Q: The target is a putative ATPase from Gammaproteobacteria, possibly one domain of it.

Target sequence: MIARYANADVERISAVTSGVKEIREAIERARQNRNAGRRTILFVDEVHRFNKSQQDAFLPHIEDGTITFIGATTENPSFELNSALLSRARVYLLKSLEYRGY

Starting binder: GETIYFIFPLDDEMERAFAKVEAIFSEEQLTELFQKVLEQTKGDPPEAAAYAFFLLEEAAEEAEEEAEKEEESSE

Predicted starting complex, target first:
């Protein structure tokens, strides 16, 4: 099974249903994964729903390589996300087959 | 369908490497890659995002090595 891309674990957090506790737990698992030689890709769905403090909680761990952060949002990130999060970001606009929204 | 933004905050090394990839490939080409990967994973965003990031990381490393090779071969 090659679903674990480049020896990475992929985890999903939904900003709609998650808070500080879920963020801390994901970062701790990522730290454990890194100690075991594995990368953690952390996909944050509807990332604009996290407030400034929650978005900022990821930054040290992105910068030191503990997590590979991938955010997703249907809102324009320039208006909705912290400039600190965006300053080093690449943003791509896609048509969603994944968000089979209702 | 619905339009979605994928956001990839990068560390210093990957930011520099991705800039080299973007100098070689247009944003339209990179968007098409991400779109194709999303379709191939049957619309599963975490899996699609992870695979696309892995492919871009490999391309960025190749672009960086090619640039160093060009500097070294200047005689």

A: The structures and the direction of every binding change are computed predictions, unconfirmed by measurement.

Q: What do the binder mutations Pro45Lys, Pro46Ala and Ser74Asn, all in helix 3, do?

A: They are predicted to stabilize the complex, giving a new working design. Lys45 keeps proline's contact with target Phe43 and adds a salt bridge to target Asp45. Ala46 still meets target Arg12 and Phe43, and binder Asp44 now pairs with that arginine. Asn74 has no lasting contact. The new charge pairs probably help, though no mutation is isolated.

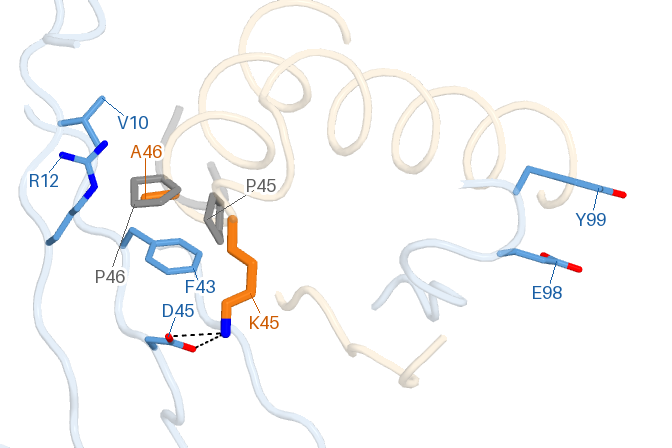
Pro45Lys and Pro46Ala near target Arg12, Phe43 and Asp45, with old side chains gray, new ones orange and target residues blue. Throughout, dashed lines are the polar contacts of just the one model drawn; the description keeps to bonds found in a majority of the models.

Q: And Pro9Val, in the binder's strand?

A: This mutant is a better predicted binder and is kept. Valine retains the contacts with target Ile62, Phe69 and Leu85, reaches Arg88, and forms a backbone hydrogen bond with Phe69. Proline has no amide hydrogen to donate, so valine likely completes the strand pairing.

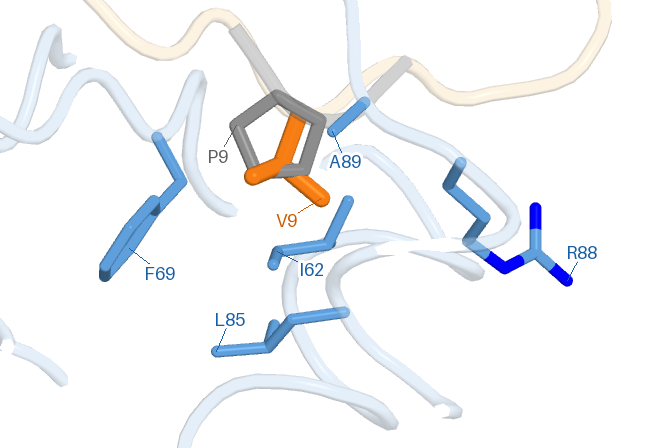
Pro9Val beside target Ile62, Phe69, Leu85 and Arg88.

Q: What about Thr3His and Ile4Leu in the strand, with Asp11Asn in the following loop?

A: Predicted affinity is higher, and all three carry forward. His3 lies against target Leu93 as threonine did. Leu4 keeps the backbone bond to target Leu94 but loses contact with Ser96. Asp11 only grazed the target, whereas Asn11 hydrogen-bonds to the backbone of target Ile62 and touches Glu63. Removing a negative charge beside that glutamate may contribute.

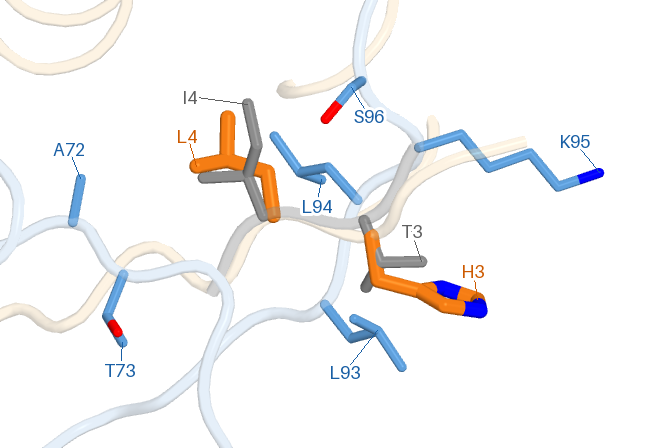
Thr3His and Ile4Leu near target Leu93, Leu94 and Ser96.

Q: How does Leu4Thr fare with Leu38Ile in helix 2 and Glu57Lys in helix 3?

A: The combination is predicted to be deleterious and is dropped. Thr4 preserves the backbone bond to target Leu94, and Ile38 still touches target Leu97. The clearest loss is binder Glu57's salt bridge to target Arg39, which a positive lysine cannot replace.

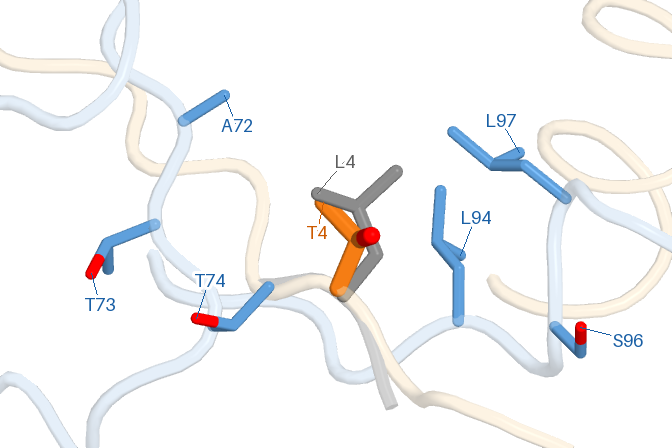
Leu4Thr near target Leu94, Ser96 and Leu97.

Q: Take Phe6Tyr in the strand, with Glu47Gln and Ala49Asn in helix 3.

A: This is a far poorer predicted binder, so the working design stands. Tyr6 keeps its hold on target Tyr92 and Leu94 but loses Ala72. Asn49 sits against target Phe43 and Ile70, as alanine did, while position 47 still only brushes target Arg12. Putting polar groups into a hydrophobic patch could explain the cost.

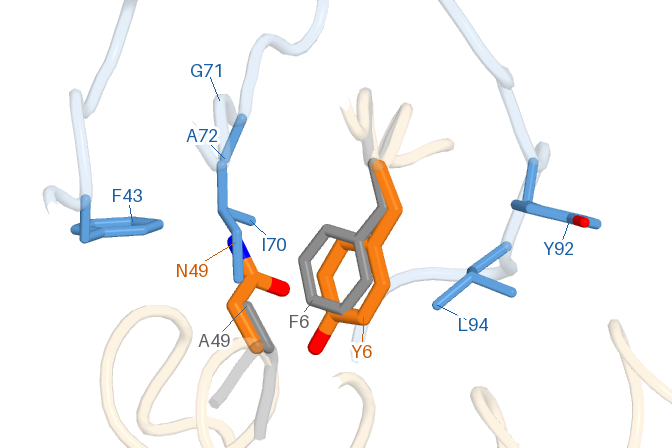
Phe6Tyr and Ala49Asn among target Phe43, Ile70, Ala72 and Leu94.

Q: What follows from Phe8Val in the strand, Glu27Lys in helix 2 and Phe54Leu in helix 3?

A: The mutant is superior by the score and becomes the working design. Val8 maintains phenylalanine's contacts with target Ile70 and Tyr92 and its backbone bond to Arg90, so the ring seems dispensable. Glu27 hardly reached the target, but Lys27 hydrogen-bonds to the backbone of target Val91 and rests on Tyr92. Leu54 adds target Ile41 to its contact with target Tyr5. Any of these could contribute.

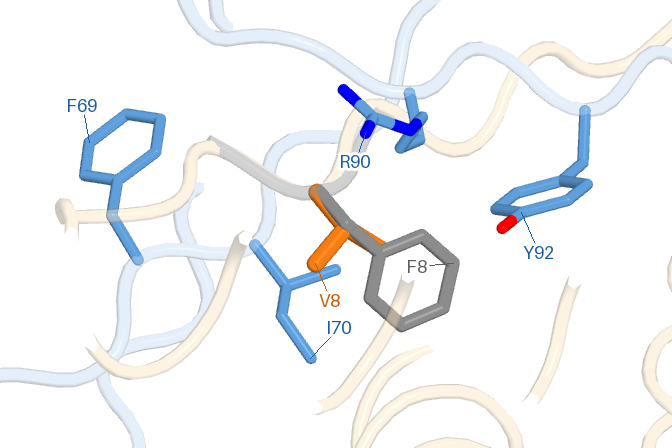
Phe8Val beside target Ile70, Arg90 and Tyr92.

Q: And Glu15Asp in helix 1 with Glu58Ala in helix 3?

A: They are predicted to be neutral and are not kept. Asp15 turns a glancing contact with target Arg90 into a salt bridge, and Ala58 newly touches target Met1. These additions do not explain the unchanged outcome.

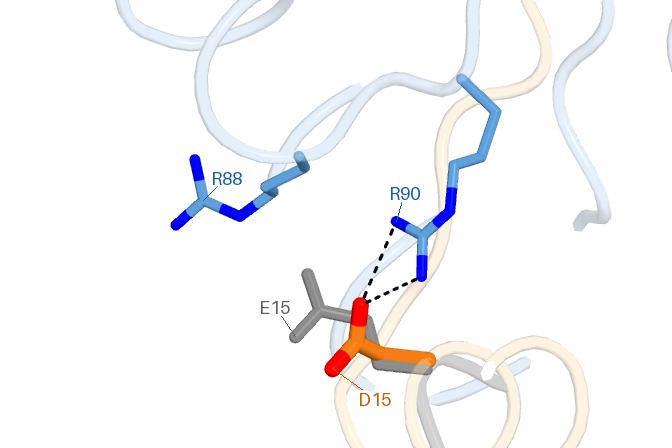
Glu15Asp near target Arg88 and Arg90.

Q: What do Leu38Phe, Phe53Leu and Glu61Tyr, in helices 2 and 3, change?

A: Predicted affinity is about the same, and the working design stays. Phe38 covers target Leu94 and Leu97 just as leucine does. Leu53 holds target Ile70 but gives up Thr68, and position 61 remains out of steady contact. These hydrophobic sites appear to tolerate some reshaping.

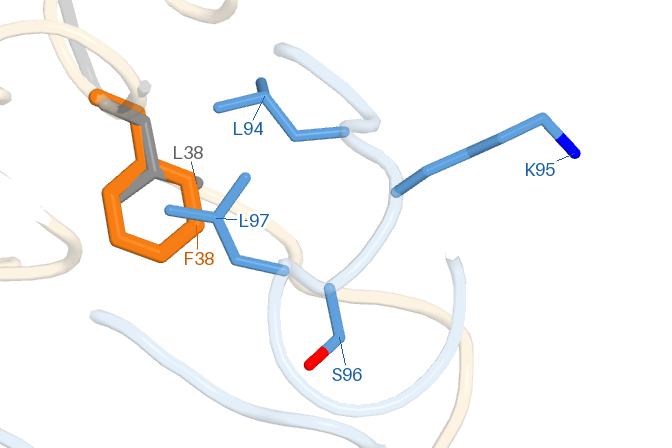
Leu38Phe beside target Leu94 and Leu97.

Q: How about Ile7Leu in the strand, with Ala46Ile and Phe53Tyr in helix 3?

A: They are predicted to destabilize the complex and are discarded. Each keeps its target partners: Gly71, Pro77, Leu81 and Val91 for Leu7, Arg12 and Phe43 for Ile46, and Thr68 and Ile70 for Tyr53. However, binder Asp44 loses its salt bridge to target Arg12, and binder Val8 leaves target Ile70. Extra bulk at 46 may disturb the fit.

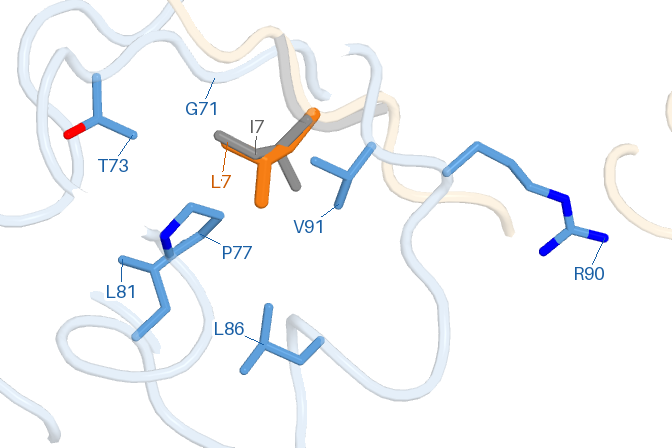
Ile7Leu among target Gly71, Pro77, Leu81 and Val91.

Q: Consider Tyr5Ser and Leu10Arg in the strand, together with Phe53Tyr.

A: Predicted affinity is much lower, so none is retained. Binder Tyr5 spreads across target Thr73 to Pro77, plus Val91 and Leu93; serine keeps only Pro77 and the backbone bond to Thr73. Arg10 brings a like charge to target Arg90, where leucine was uncharged. Tyr53 keeps phenylalanine's contacts. Lost packing and repulsion are both plausible causes.

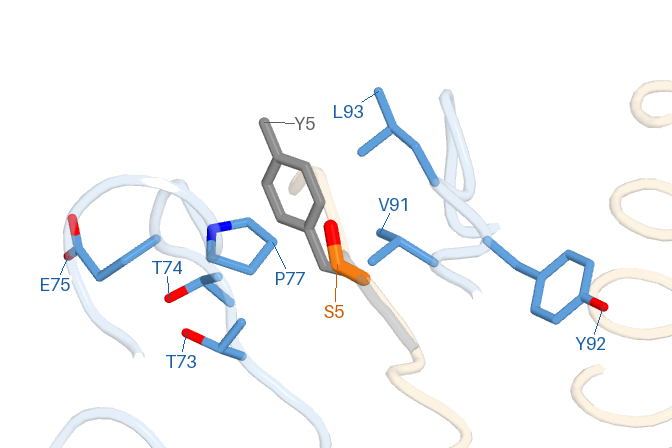
Tyr5Ser near target Thr73, Pro77, Val91 and Leu93.

Q: What does Leu38Pro do alone?

A: It is inferior by the score and is set aside. The contacts with target Leu94 and Leu97 vanish, and binder Leu30 comes off target Tyr92. Proline is short and breaks helical hydrogen bonding, so it probably also distorts helix 2.

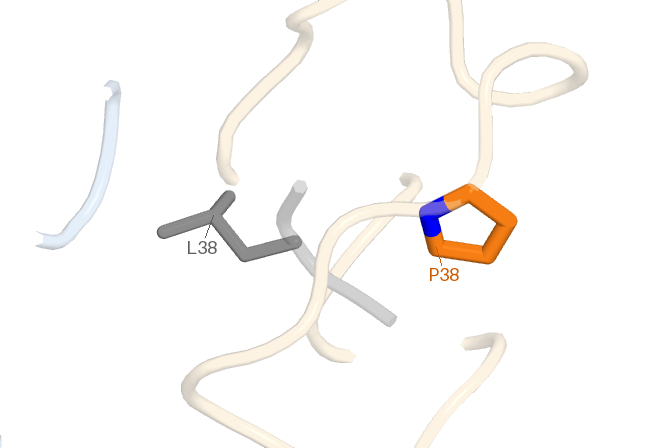
Leu38Pro with the old binder overlaid on the new pose, and no target residue near enough to draw.

Q: And Phe6Ile in the strand, Leu30Ala in helix 2 and Lys42Val in a loop?

A: This poorer predicted binder is not adopted. Ile6 keeps the backbone bond to target Tyr92 and the contact with Leu94 but, like tyrosine earlier, loses Ala72. Ala30 still touches target Tyr92, while Val42 gives up lysine's contact with target Tyr99. Phenylalanine may fit position 6 particularly well, though neither replacement comes alone.

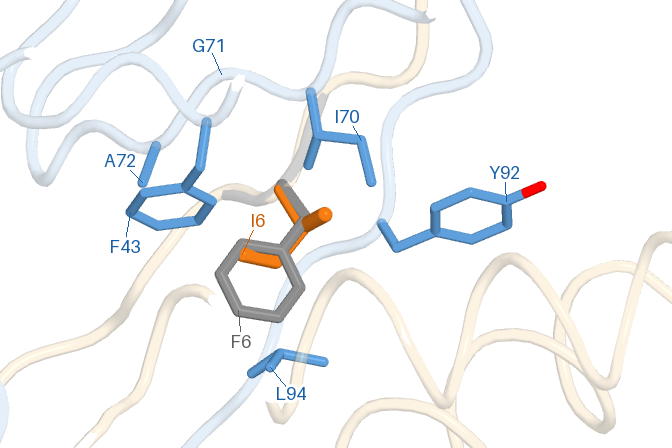
Phe6Ile near target Ala72, Tyr92 and Leu94.

Q: What happens with Leu4Val in the strand, Gln35Lys in helix 2 and Ala46Leu in helix 3?

A: They are predicted to destabilize the complex strongly and are dropped. Val4 retains the backbone bond to target Leu94. Lys35 loses glutamine's packing on that leucine and its hydrogen bond to the backbone of target Lys95. Leu46 adds target Val10, yet binder Val8 separates from target Ile70 and Tyr92. The lost glutamine bond and crowding at 46 are both suspects.

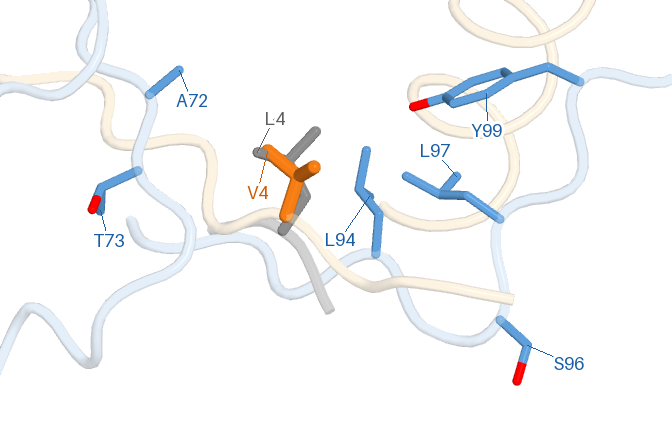
Leu4Val near target Leu94, Ser96 and Leu97.

Q: What about Ile7Trp in the strand, with Ala49Leu and Phe53Ile in helix 3?

A: The set is predicted to be neutral, leaving the working design unchanged. Trp7 gains target Val47, Phe69 and Ile70 but loses Val91. Leu49 trades target Phe43 for Gly71, and Ile53 loses target Thr68 and only skims Ile70. Binder Lys45 also loses its bridge to target Asp45. Gains and losses may cancel.

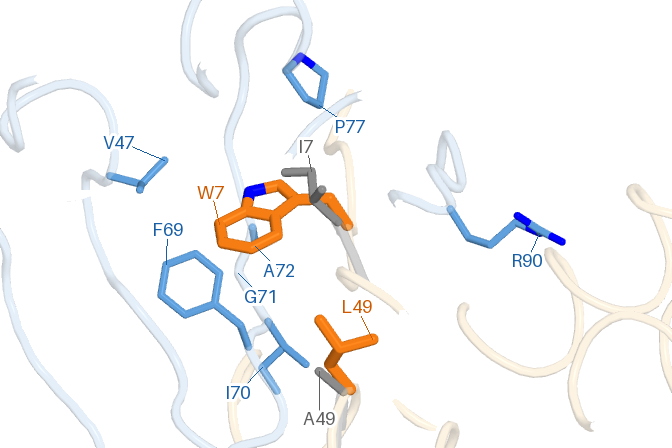
Ile7Trp and Ala49Leu among target Val47, Phe69, Ile70 and Gly71.

Q: And Glu2Asn, in the binder's N-terminal loop?

A: Predicted affinity is essentially unchanged, and Glu2 stays. Both residues bond to target Ser96 through the backbone, which probably makes the side chain unimportant.

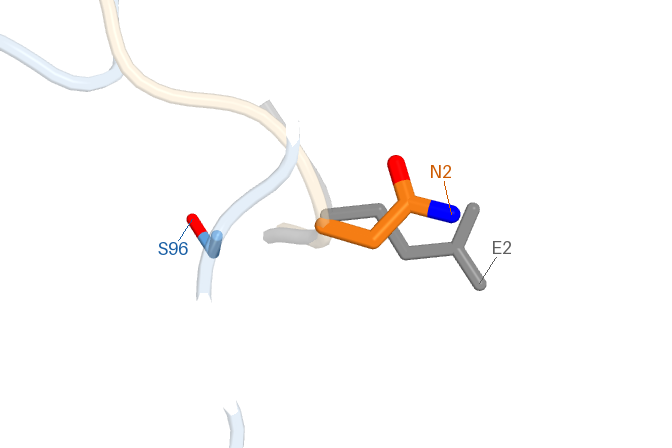
Glu2Asn beside target Ser96.

Q: How do Lys45Ile and Phe53Met, both in helix 3, compare?

A: The pair is predicted to be deleterious and is not carried forward. Ile45 still touches target Phe43 but cannot form the salt bridge with Asp45. Met53 keeps target Ile70 and exchanges Thr68 for Ile41, while binder Val8 loses target Ile70 and Tyr92. The missing charge pair may matter, though the preceding tryptophan mutant loses it without a net penalty.

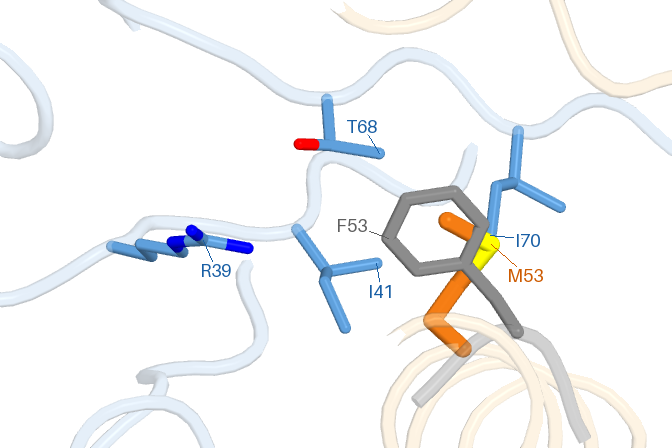
Phe53Met near target Ile41, Thr68 and Ile70.

Q: Take Leu10Ala in the strand, with Glu57Arg and Glu61Ile in helix 3.

A: Predicted affinity is lower, so the working design holds. Ala10 loses both the backbone bond to target Arg88 and the packing on Arg90. Arg57 replaces the salt bridge to target Arg39 with a like-charge encounter, and Ile61 makes no stable contact. Either the weakened strand end or the reversed charge could be responsible.

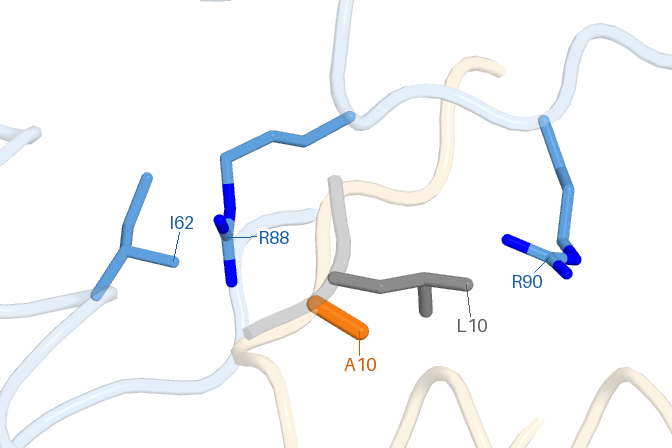
Leu10Ala near target Ile62, Arg88 and Arg90.

Q: What do Gly1Ser, at the N-terminus, and Leu38Tyr, in helix 2, do?

A: They are predicted to be beneficial, and both are kept. Gly1 only brushed target Ser96, whereas Ser1 rests against target Thr74. Tyr38 preserves the contacts with target Leu94 and Leu97, adds Ser96, and hydrogen-bonds to the backbone of Leu97. Phenylalanine here was part of a neutral mutant, which hints that the hydroxyl helps, although Ser1 may share the credit.

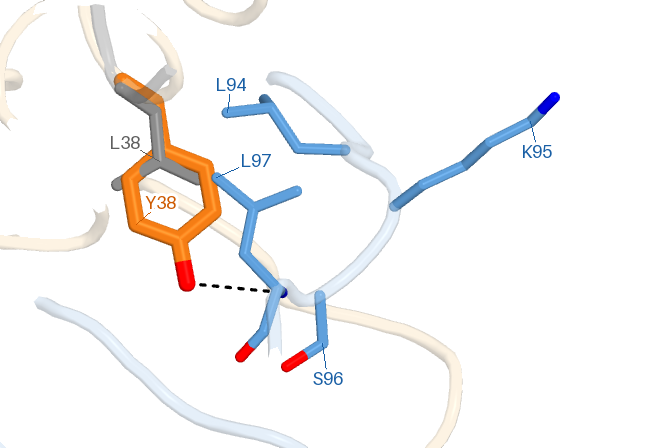
Gly1Ser is not drawn in this view of Leu38Tyr beside target Leu94, Ser96 and Leu97.

Q: Which design is best overall?

A: That last mutant, a far better predicted binder than the start, with a confidently modelled interface.

Final binder: SEHLYFIVVLNDEMERAFAKVEAIFSKEQLTELFQKVYEQTKGDKAEAAAYAFLLLEEAAEEAEEEAEKEEESNE

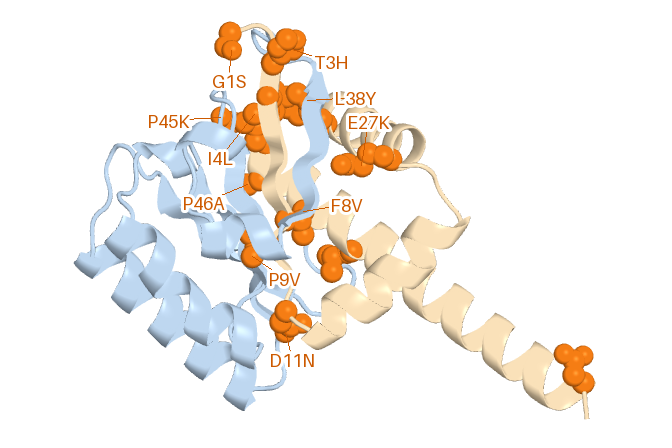
The whole final complex, with the target pale blue, the binder pale orange and side chains that differ from the start as orange spheres.

Q: What does this target want from a binder?

A: The predictions favor a strand, binder residues 4 to 10, that pairs through its backbone with target Phe69 to Thr73 on one side and Arg88 to Leu94 on the other. They favor tyrosine at 5, phenylalanine at 6, hydrophobic residues at 7 and 8, valine over proline at 9, and leucine at 4 and 10.

Around that strand, they favor binder side chains that reach the target's backbone: Asn11, Lys27, Gln35 and Tyr38. They also favor complementary charges, with binder Glu22, Asp44, Lys45 and Glu57 facing target Arg90, Arg12, Asp45 and Arg39 respectively. Binder position 46 seems best small, and 49 and 53 nonpolar.

They disfavor proline at binder position 38, positive charge at 10 or 57, a small residue at 5, and added polar groups against target Phe43 and Ile70. Most of these preferences are inferred from grouped mutations; those against proline at 9 and 38 rest on single changes.